Target, a polyketide cyclase from Pseudomonadota: MFQALHQHLSGEFTLPLDIDSAYPLFTPSGETLWVPDWQPQYFHPANGHTSAGMVFSTGHGGETTLWTLADYDPASYRYCYVRVTPGSRLVQVAVSCQALDAANTRVCVSYTLTGLSEAGNVAIRDFATGYHAMLAEWRSLILAWRDSTGQP

Starting design, a 68-residue minibinder: GLSFDEFKERYSHFKDLSFLELLYIYDVADYLEDKTKEEKKEVIEKIRKRSEKIANYLEYVIEDLENE

The predicted pose of the binder on its target:
């Protein structure tokens, strides 16, 4: 009998950005600025405006992943995405931002992952091993993007 | 509504906003487009508790777009 792995991972990092600059980085369009090979294909809305219930897909390594933005509250600085890689895993990605001060933001990221197959369970275990290194890399990629554009 | 490129051009005279702050205002203004006047006011005041600057710009953008 297949037993689905279920894991919750949480972590945070600080960006030297005000909260109103940090928050939009984690929309699908915002991630095009700093995530390598991030090319969302939007189904709804077709123009890719960030909105609750939006649906898009991404591809990586021969896998297609389907996403929806399940919770979107820009006044409260939160996102909750649900994404499925069919036959592999379903993932909830929650991002929240908190102002530390006028120029610095804490970004909290949590992943809740459920395996849909033995291969999906393996992918989740591998992801968990590298989770905090991934968050450190997110910070590095964002800062590299900012430095390349001359943004303060 | 406007694309973000059109939005940037229309409000290019805004000073003291980063590119990302402007993107935030764009996203919130779009989010608020189909809300009631009272709902818009509630959101703006929630933002104002954190940033009077962003709230003032957001208010201006909403009023400017509504007078089109």
């Amino acid at each position: 009998m297949f037993q689905a792995l279920h894991q919750h991972l949480s972590g945070e990092f600080t960006l030297p950005l005000d909260i109103d600059s940090a928050y939009p980085l984690f929309t699908p369009s915002g991630e095009t600025l700093w995530v390598p090979d991030w090319q969302p294909q939007y189904f709804h809305p077709a123009n890719g405006h960030t909105s609750a219930g939006m649906v898009f897909s991404t591809g990586h390594g021969g896998e297609t992943t389907l996403w929806t933005l399940a919770d979107y509250d820009p006044a409260s600085y939160r996102y909750c995405y649900v994404r499925v890689t069919p036959g592999s895993r379903l993932v909830q990605v929650a991002v929240s931002c908190q102002a530390l001060d006028a120029a610095n933001t804490r970004v909290c990221v949590s992943y809740t992952l459920t395996g849909l197959s033995e291969a999906g369970n393996v992918a989740i275990r591998d992801f968990a091993t590298g989770y905090h290194a991934m968050l450190a890399e997110w910070r590095s990629l964002i800062l590299a993007w900012r430095d390349s554009t001359g943004q303060p | 509504g406007l694309s973000f490129d059109e939005f940037k051009e229309r409000y290019s005279h805004f000073k003291d906003l980063s590119f990302l702050e402007l993107l935030y205002i764009y996203d919130v203004a779009d989010y608020l487009e189909d809300k009631t006047k009272e709902e818009k006011k509630e959101v703006i005041e929630k933002i104002r508790k954190r940033s009077e600057k962003i709230a003032n710009y957001l208010e201006y953008v909403i009023e400017d777009l509504e007078n089109e």

The site centered on the target's helical stretch from Ile19 to Leu25, with Asp18, Thr27, Ser29, Leu33 and Trp145 around it. Loops carrying His49, Tyr72 to Tyr77, and Gln151 bordered it. Every structure and outcome here came from prediction, and no binding was measured.

Each candidate was made from, and compared with, the best design so far, called the reference. The starting design, which had no reliably predicted placement on the target, was the first reference.

## Candidate 1: F19Y

With F19Y, the candidate scored about level with the reference, which was retained. The new tyrosine, in the binder's second helix, lay against target Leu33, but adding a hydroxyl to the ring brought no evident advantage.

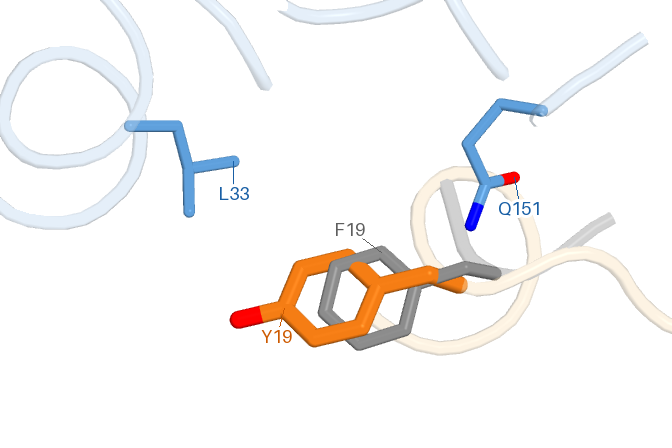
F19Y near target Leu33 and Gln151, with the old side chain gray, the new one orange and target residues blue, as in all close-ups. In every panel, a dashed line is a polar contact in that particular model; the text follows the consensus of the predictions, so the two can differ.

## Candidate 2: R50N

R50N improved the modelled interface greatly and became the reference. The binder now had a defined placement, with Asn50 in its third helix resting against target Ile19. A short, neutral amide may have fitted beside this hydrophobic residue more easily than a long, charged arginine.

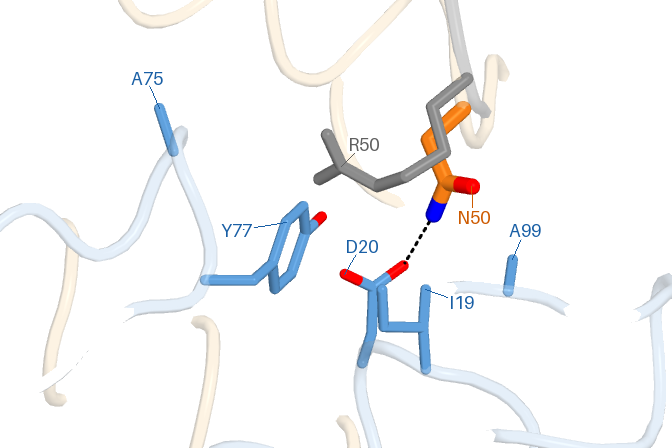
R50N with target Ile19, Asp20, Ala75, Tyr77 and Ala99.

## Candidate 3: L20F

L20F was strongly disfavored by the calculation. Leu20, in the binder's second helix, had nestled against target Ser21, Leu25 and Trp145; with phenylalanine, no dependable placement emerged. Both side chains are hydrophobic, so shape was the likelier problem.

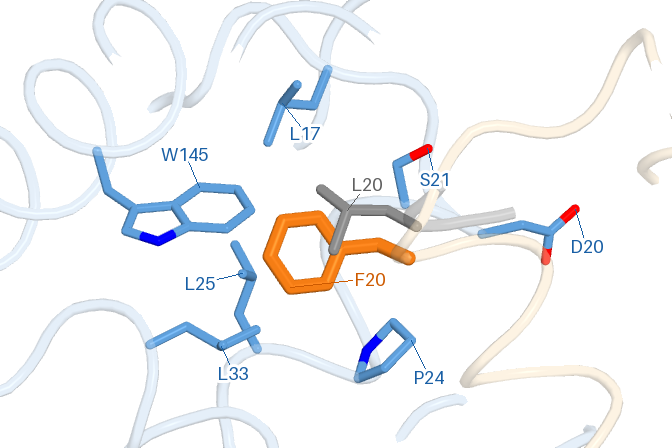
L20F among target residues including Ser21, Leu25 and Trp145.

## Candidate 4: D27Y

The D27Y candidate scored far below the reference. Asp27, in the second helix, had only grazed target Pro24, Thr27 and Tyr72. Tyrosine lay against Pro24 and Thr27 and hydrogen-bonded to Thr27 and Ser29. Elsewhere, however, binder Ser18 lost contact with target Pro152, and binder Tyr26 with target His49. Accommodating the ring may have shifted the binder.

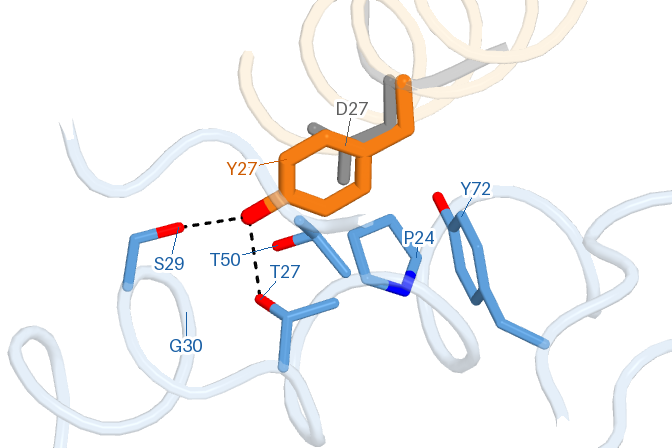
D27Y near target Pro24, Thr27, Ser29 and Tyr72.

## Candidate 5: L23N

L23N was predicted to bind much more weakly. The second helix's Leu23 had covered target Pro24, and asparagine left the binder's position uncertain. A proline ring offers nonpolar surface, which a small polar amide would probably cover poorly.

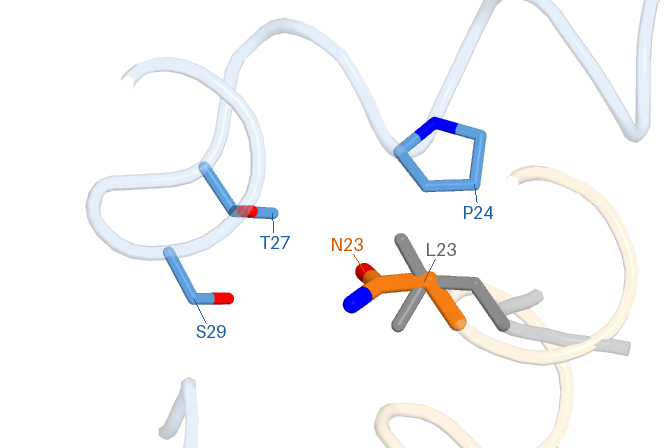
L23N beside target Pro24, Thr27 and Ser29.

## Candidate 6: L20M+K46Y

Under L20M+K46Y, the modelled interface deteriorated sharply. Leu20 had contacted target Ser21, Leu25 and Trp145, while Lys46, in the third helix, had touched target Ala75 and hydrogen-bonded to Ser76. The candidate had no trustworthy placement. Either the flexible methionine or the bulky tyrosine could have been responsible.

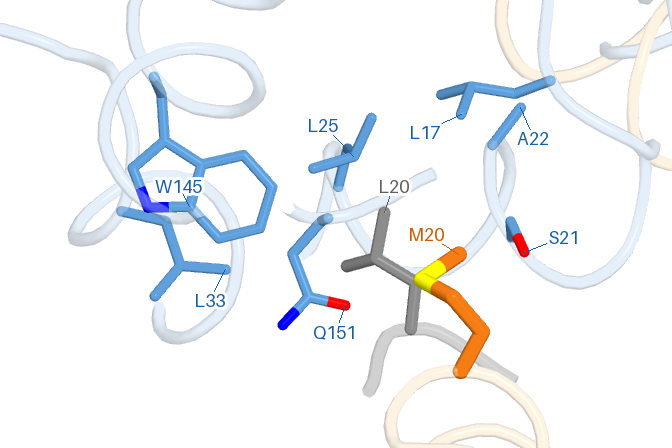
L20M laid onto the reference's pose, near target Ser21, Leu25 and Trp145.

## Candidate 7: E21R+K46E

The calculation heavily disfavored E21R+K46E. In the second helix, Glu21 had sat close to the like-charged target Asp18, and arginine turned that encounter into a salt bridge. Glu46 kept the contact with target Ala75 but lacked lysine's hydrogen bond to Ser76, and binder Ser18 lost its bond to target Ser21. An attractive charge pair was thus insufficient, although neither mutation could be blamed individually.

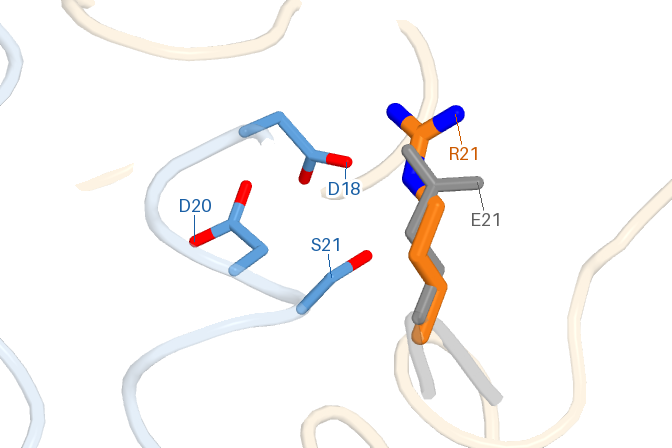
E21R with target Asp18, Asp20 and Ser21.

## Candidate 8: Y24R

Y24R was predicted to bind more tightly and was carried forward. Tyr24, in the second helix, had lain against target Asp20, Tyr23, Pro24 and Tyr77, hydrogen-bonding to Tyr77 and the Pro74 backbone. Arginine preserved all this and added a salt bridge to Asp20, the probable source of the gain.

Binder Asn50 also gained contact and a hydrogen bond with target Tyr77. Binder Ser18 lost its interactions with target Ser21 and Pro152, and binder Glu21 no longer pressed on target Asp18.

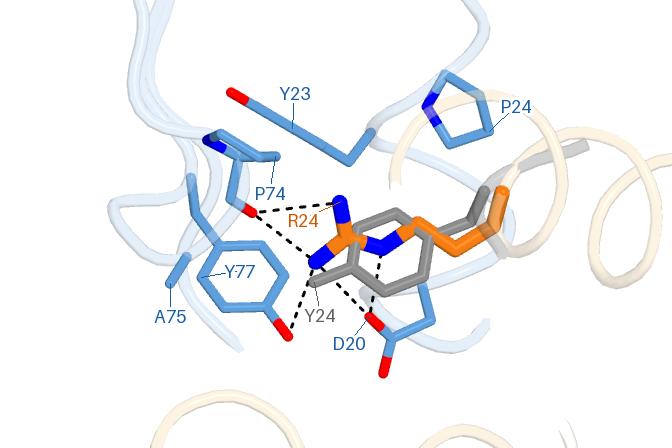
Y24R among target Asp20, Tyr23, Pro24, Pro74 and Tyr77.

## Candidate 9: S51L

S51L scored far below the reference. Ser51, in a binder loop, had just brushed target Asp20, and with leucine the model found no convincing placement. The larger, greasy side chain may have crowded that carboxylate or disturbed the loop.

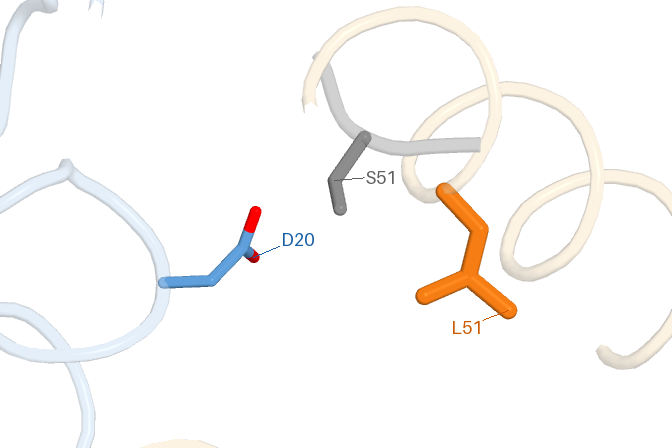
S51L laid onto the reference's pose, beside target Asp20.

## Candidate 10: K37E

K37E left the modelled interface essentially unchanged and was not kept. Neither lysine nor glutamate at this third-helix position touched the target consistently, which plausibly explained why reversing the charge mattered so little.

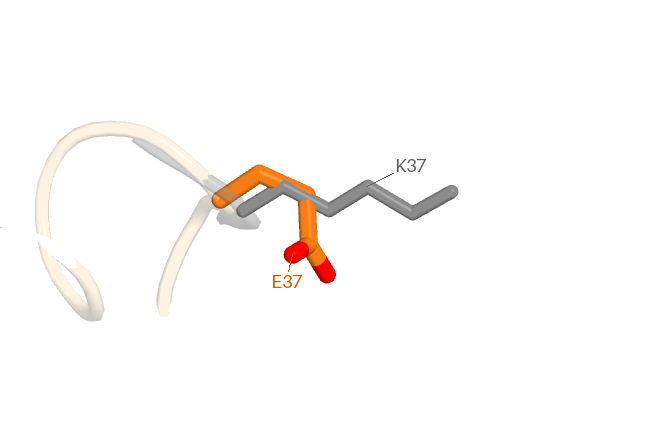
K37E, with no target residue close enough to be drawn.

## Candidate 11: R24K

With R24K, predicted binding became much weaker. Lysine retained the packing, the salt bridge to target Asp20 and the hydrogen bond to Tyr77, but missed the Pro74 backbone. Binder Asn50 lost its bond to target Tyr77, while binder Val28 gained contact with Pro74. Positive charge alone seemed insufficient: arginine's broad guanidinium group can span partners that lysine's compact amine cannot.

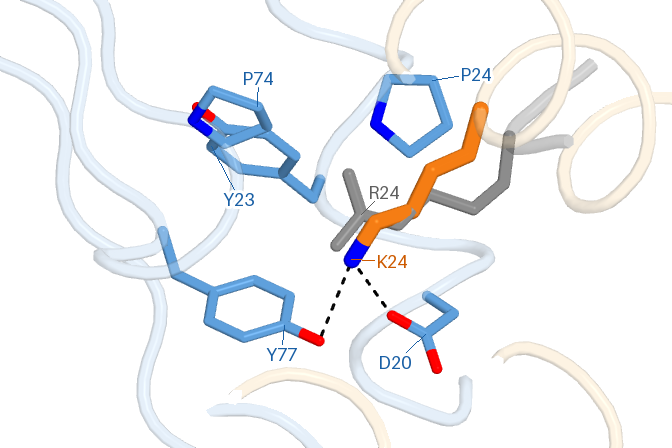
R24K among target Asp20, Tyr23, Pro24, Pro74 and Tyr77.

## Candidate 12: S18F

The modelled interface deteriorated badly with S18F. Ser18, in the loop before the second helix, had made only glancing contact with target Ser21 and Gln151, yet phenylalanine left the binder without a clear placement. There may have been too little room for a ring.

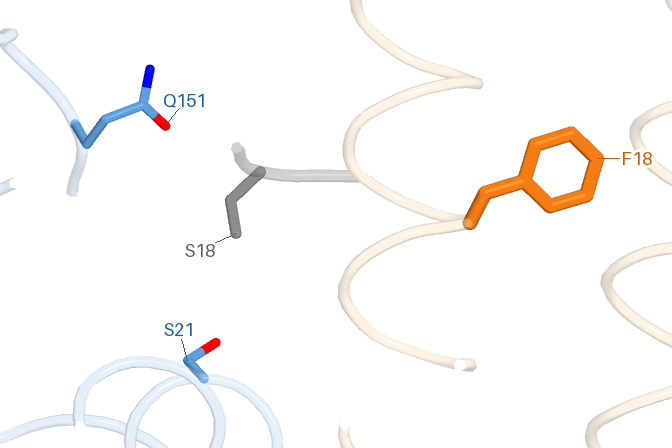
S18F laid onto the reference's pose, near target Ser21 and Gln151.

## Candidate 13: E21Q+D27Q

E21Q+D27Q scored above the reference and replaced it. Gln21 exchanged the charge repulsion with target Asp18 for a hydrogen bond. Gln27 hydrogen-bonded to target Thr27 and Ser29, where aspartate had made little contact, although binder Tyr26 stopped packing against target His49.

Tyr27 had reached the same hydroxyls in candidate 4, so those bonds alone guaranteed nothing; glutamine's slimmer shape may have helped. The credit could not be divided between the two mutations.

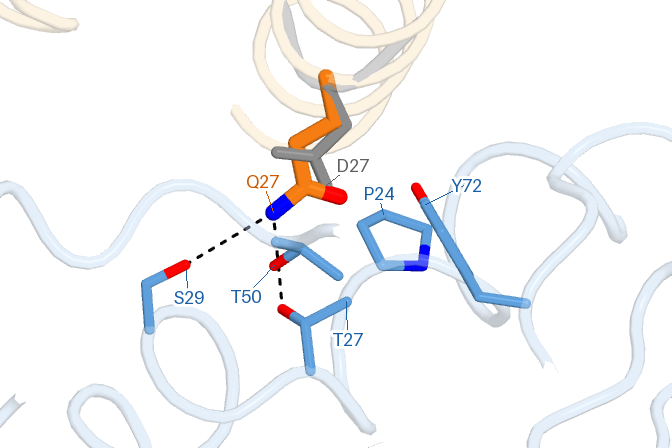
D27Q near target Pro24, Thr27, Ser29 and Tyr72.

## Candidate 14: K46R

The calculation showed no real preference for K46R, so lysine stayed. Arginine kept the contact with target Ala75 and added a salt bridge to Asp73. The contacts did not explain why this brought no gain.

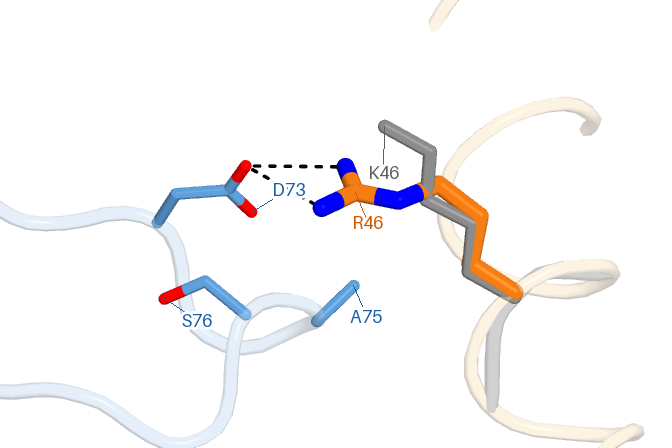
K46R with target Asp73, Ala75 and Ser76.

## Candidate 15: F19L

F19L was predicted to bind about as tightly as the reference and was not adopted. Phe19 had touched target Leu33, Trp145 and Gln151, with a backbone hydrogen bond to Gln151. Leucine kept only the Trp145 contact, suggesting that the others contributed little.

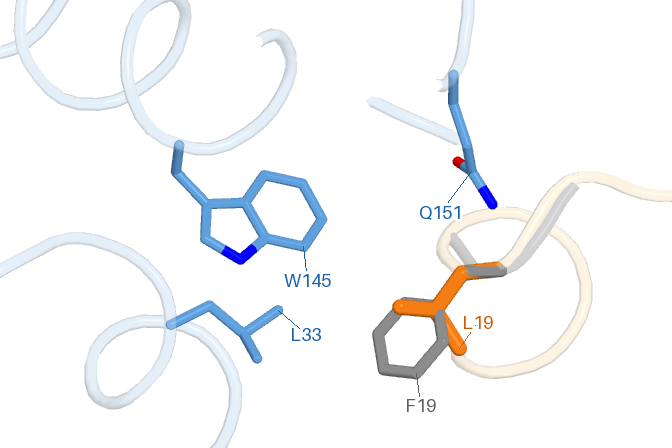
F19L near target Leu33, Trp145 and Gln151.

## Candidate 16: R24H+I54H

R24H+I54H fell far below the reference. His24 kept the packing and hydrogen-bonded to target Asp20, but lacked arginine's salt bridge and its bonds to target Pro74 and Tyr77. His54, in the fourth helix, touched Asp20 as isoleucine had.

Binder Gln27 lost its bond to target Ser29, and Asn50 its packing on target Tyr77, while binder Tyr26 and Val28 gained contact with target His49 and Pro74, respectively. Shorter, mostly neutral His24 was a plausible culprit, but I54H was never tested alone.

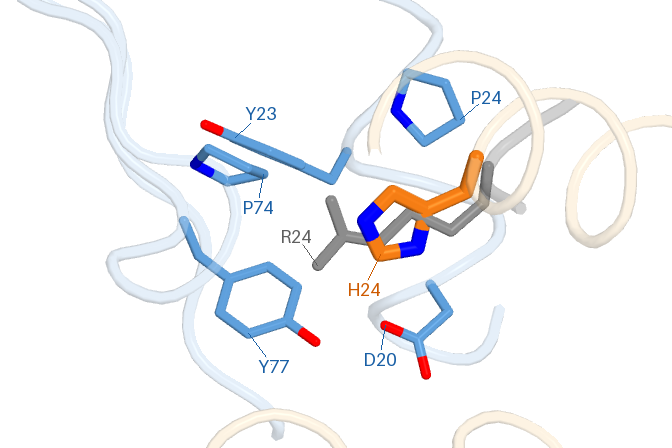
R24H among target Asp20, Tyr23, Pro24, Pro74 and Tyr77.

## The resulting design

Candidate 13, carrying E21Q+Y24R+D27Q+R50N, was the best overall. It scored far above the starting design, and its interface was confidently predicted.

Final sequence: GLSFDEFKERYSHFKDLSFLQLLRIYQVADYLEDKTKEEKKEVIEKIRKNSEKIANYLEYVIEDLENE

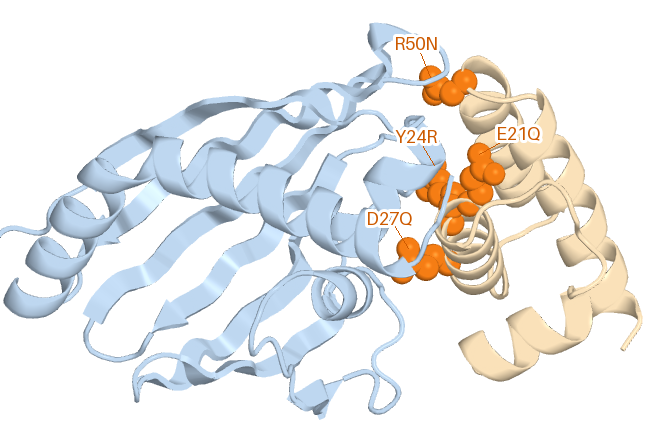
The final complex, with the target pale blue, the binder pale orange and side chains that differ from the start as orange spheres.

## What the target wanted from a binder

The predictions favored an interface carried mainly by the binder's second helix. Leucine suited position 20, against target Leu25 and Trp145, and position 23, over target Pro24. Arginine worked best at 24, linking target Asp20, Tyr77 and the Pro74 backbone. Neutral amides were favored at 50, beside target Ile19 and Tyr77, and jointly at 21 and 27, facing target Asp18 and the Thr27 and Ser29 hydroxyls.

Binder Tyr26 and Asp30 hydrogen-bonded to target His49, and binder Tyr31 lay against target Tyr72 and Pro74, but these positions were never varied. Position 19 tolerated phenylalanine or leucine, 46 took lysine or arginine, and 37 accepted either charge.

The calculation argued against bulky replacements for binder Ser18 and Ser51, aromatic rings at 20 and 27, asparagine at 23 and lysine at 24. It tended to reward new polar contacts when the surrounding fit survived, and an added salt bridge or hydrogen bond did not by itself ensure tighter predicted binding.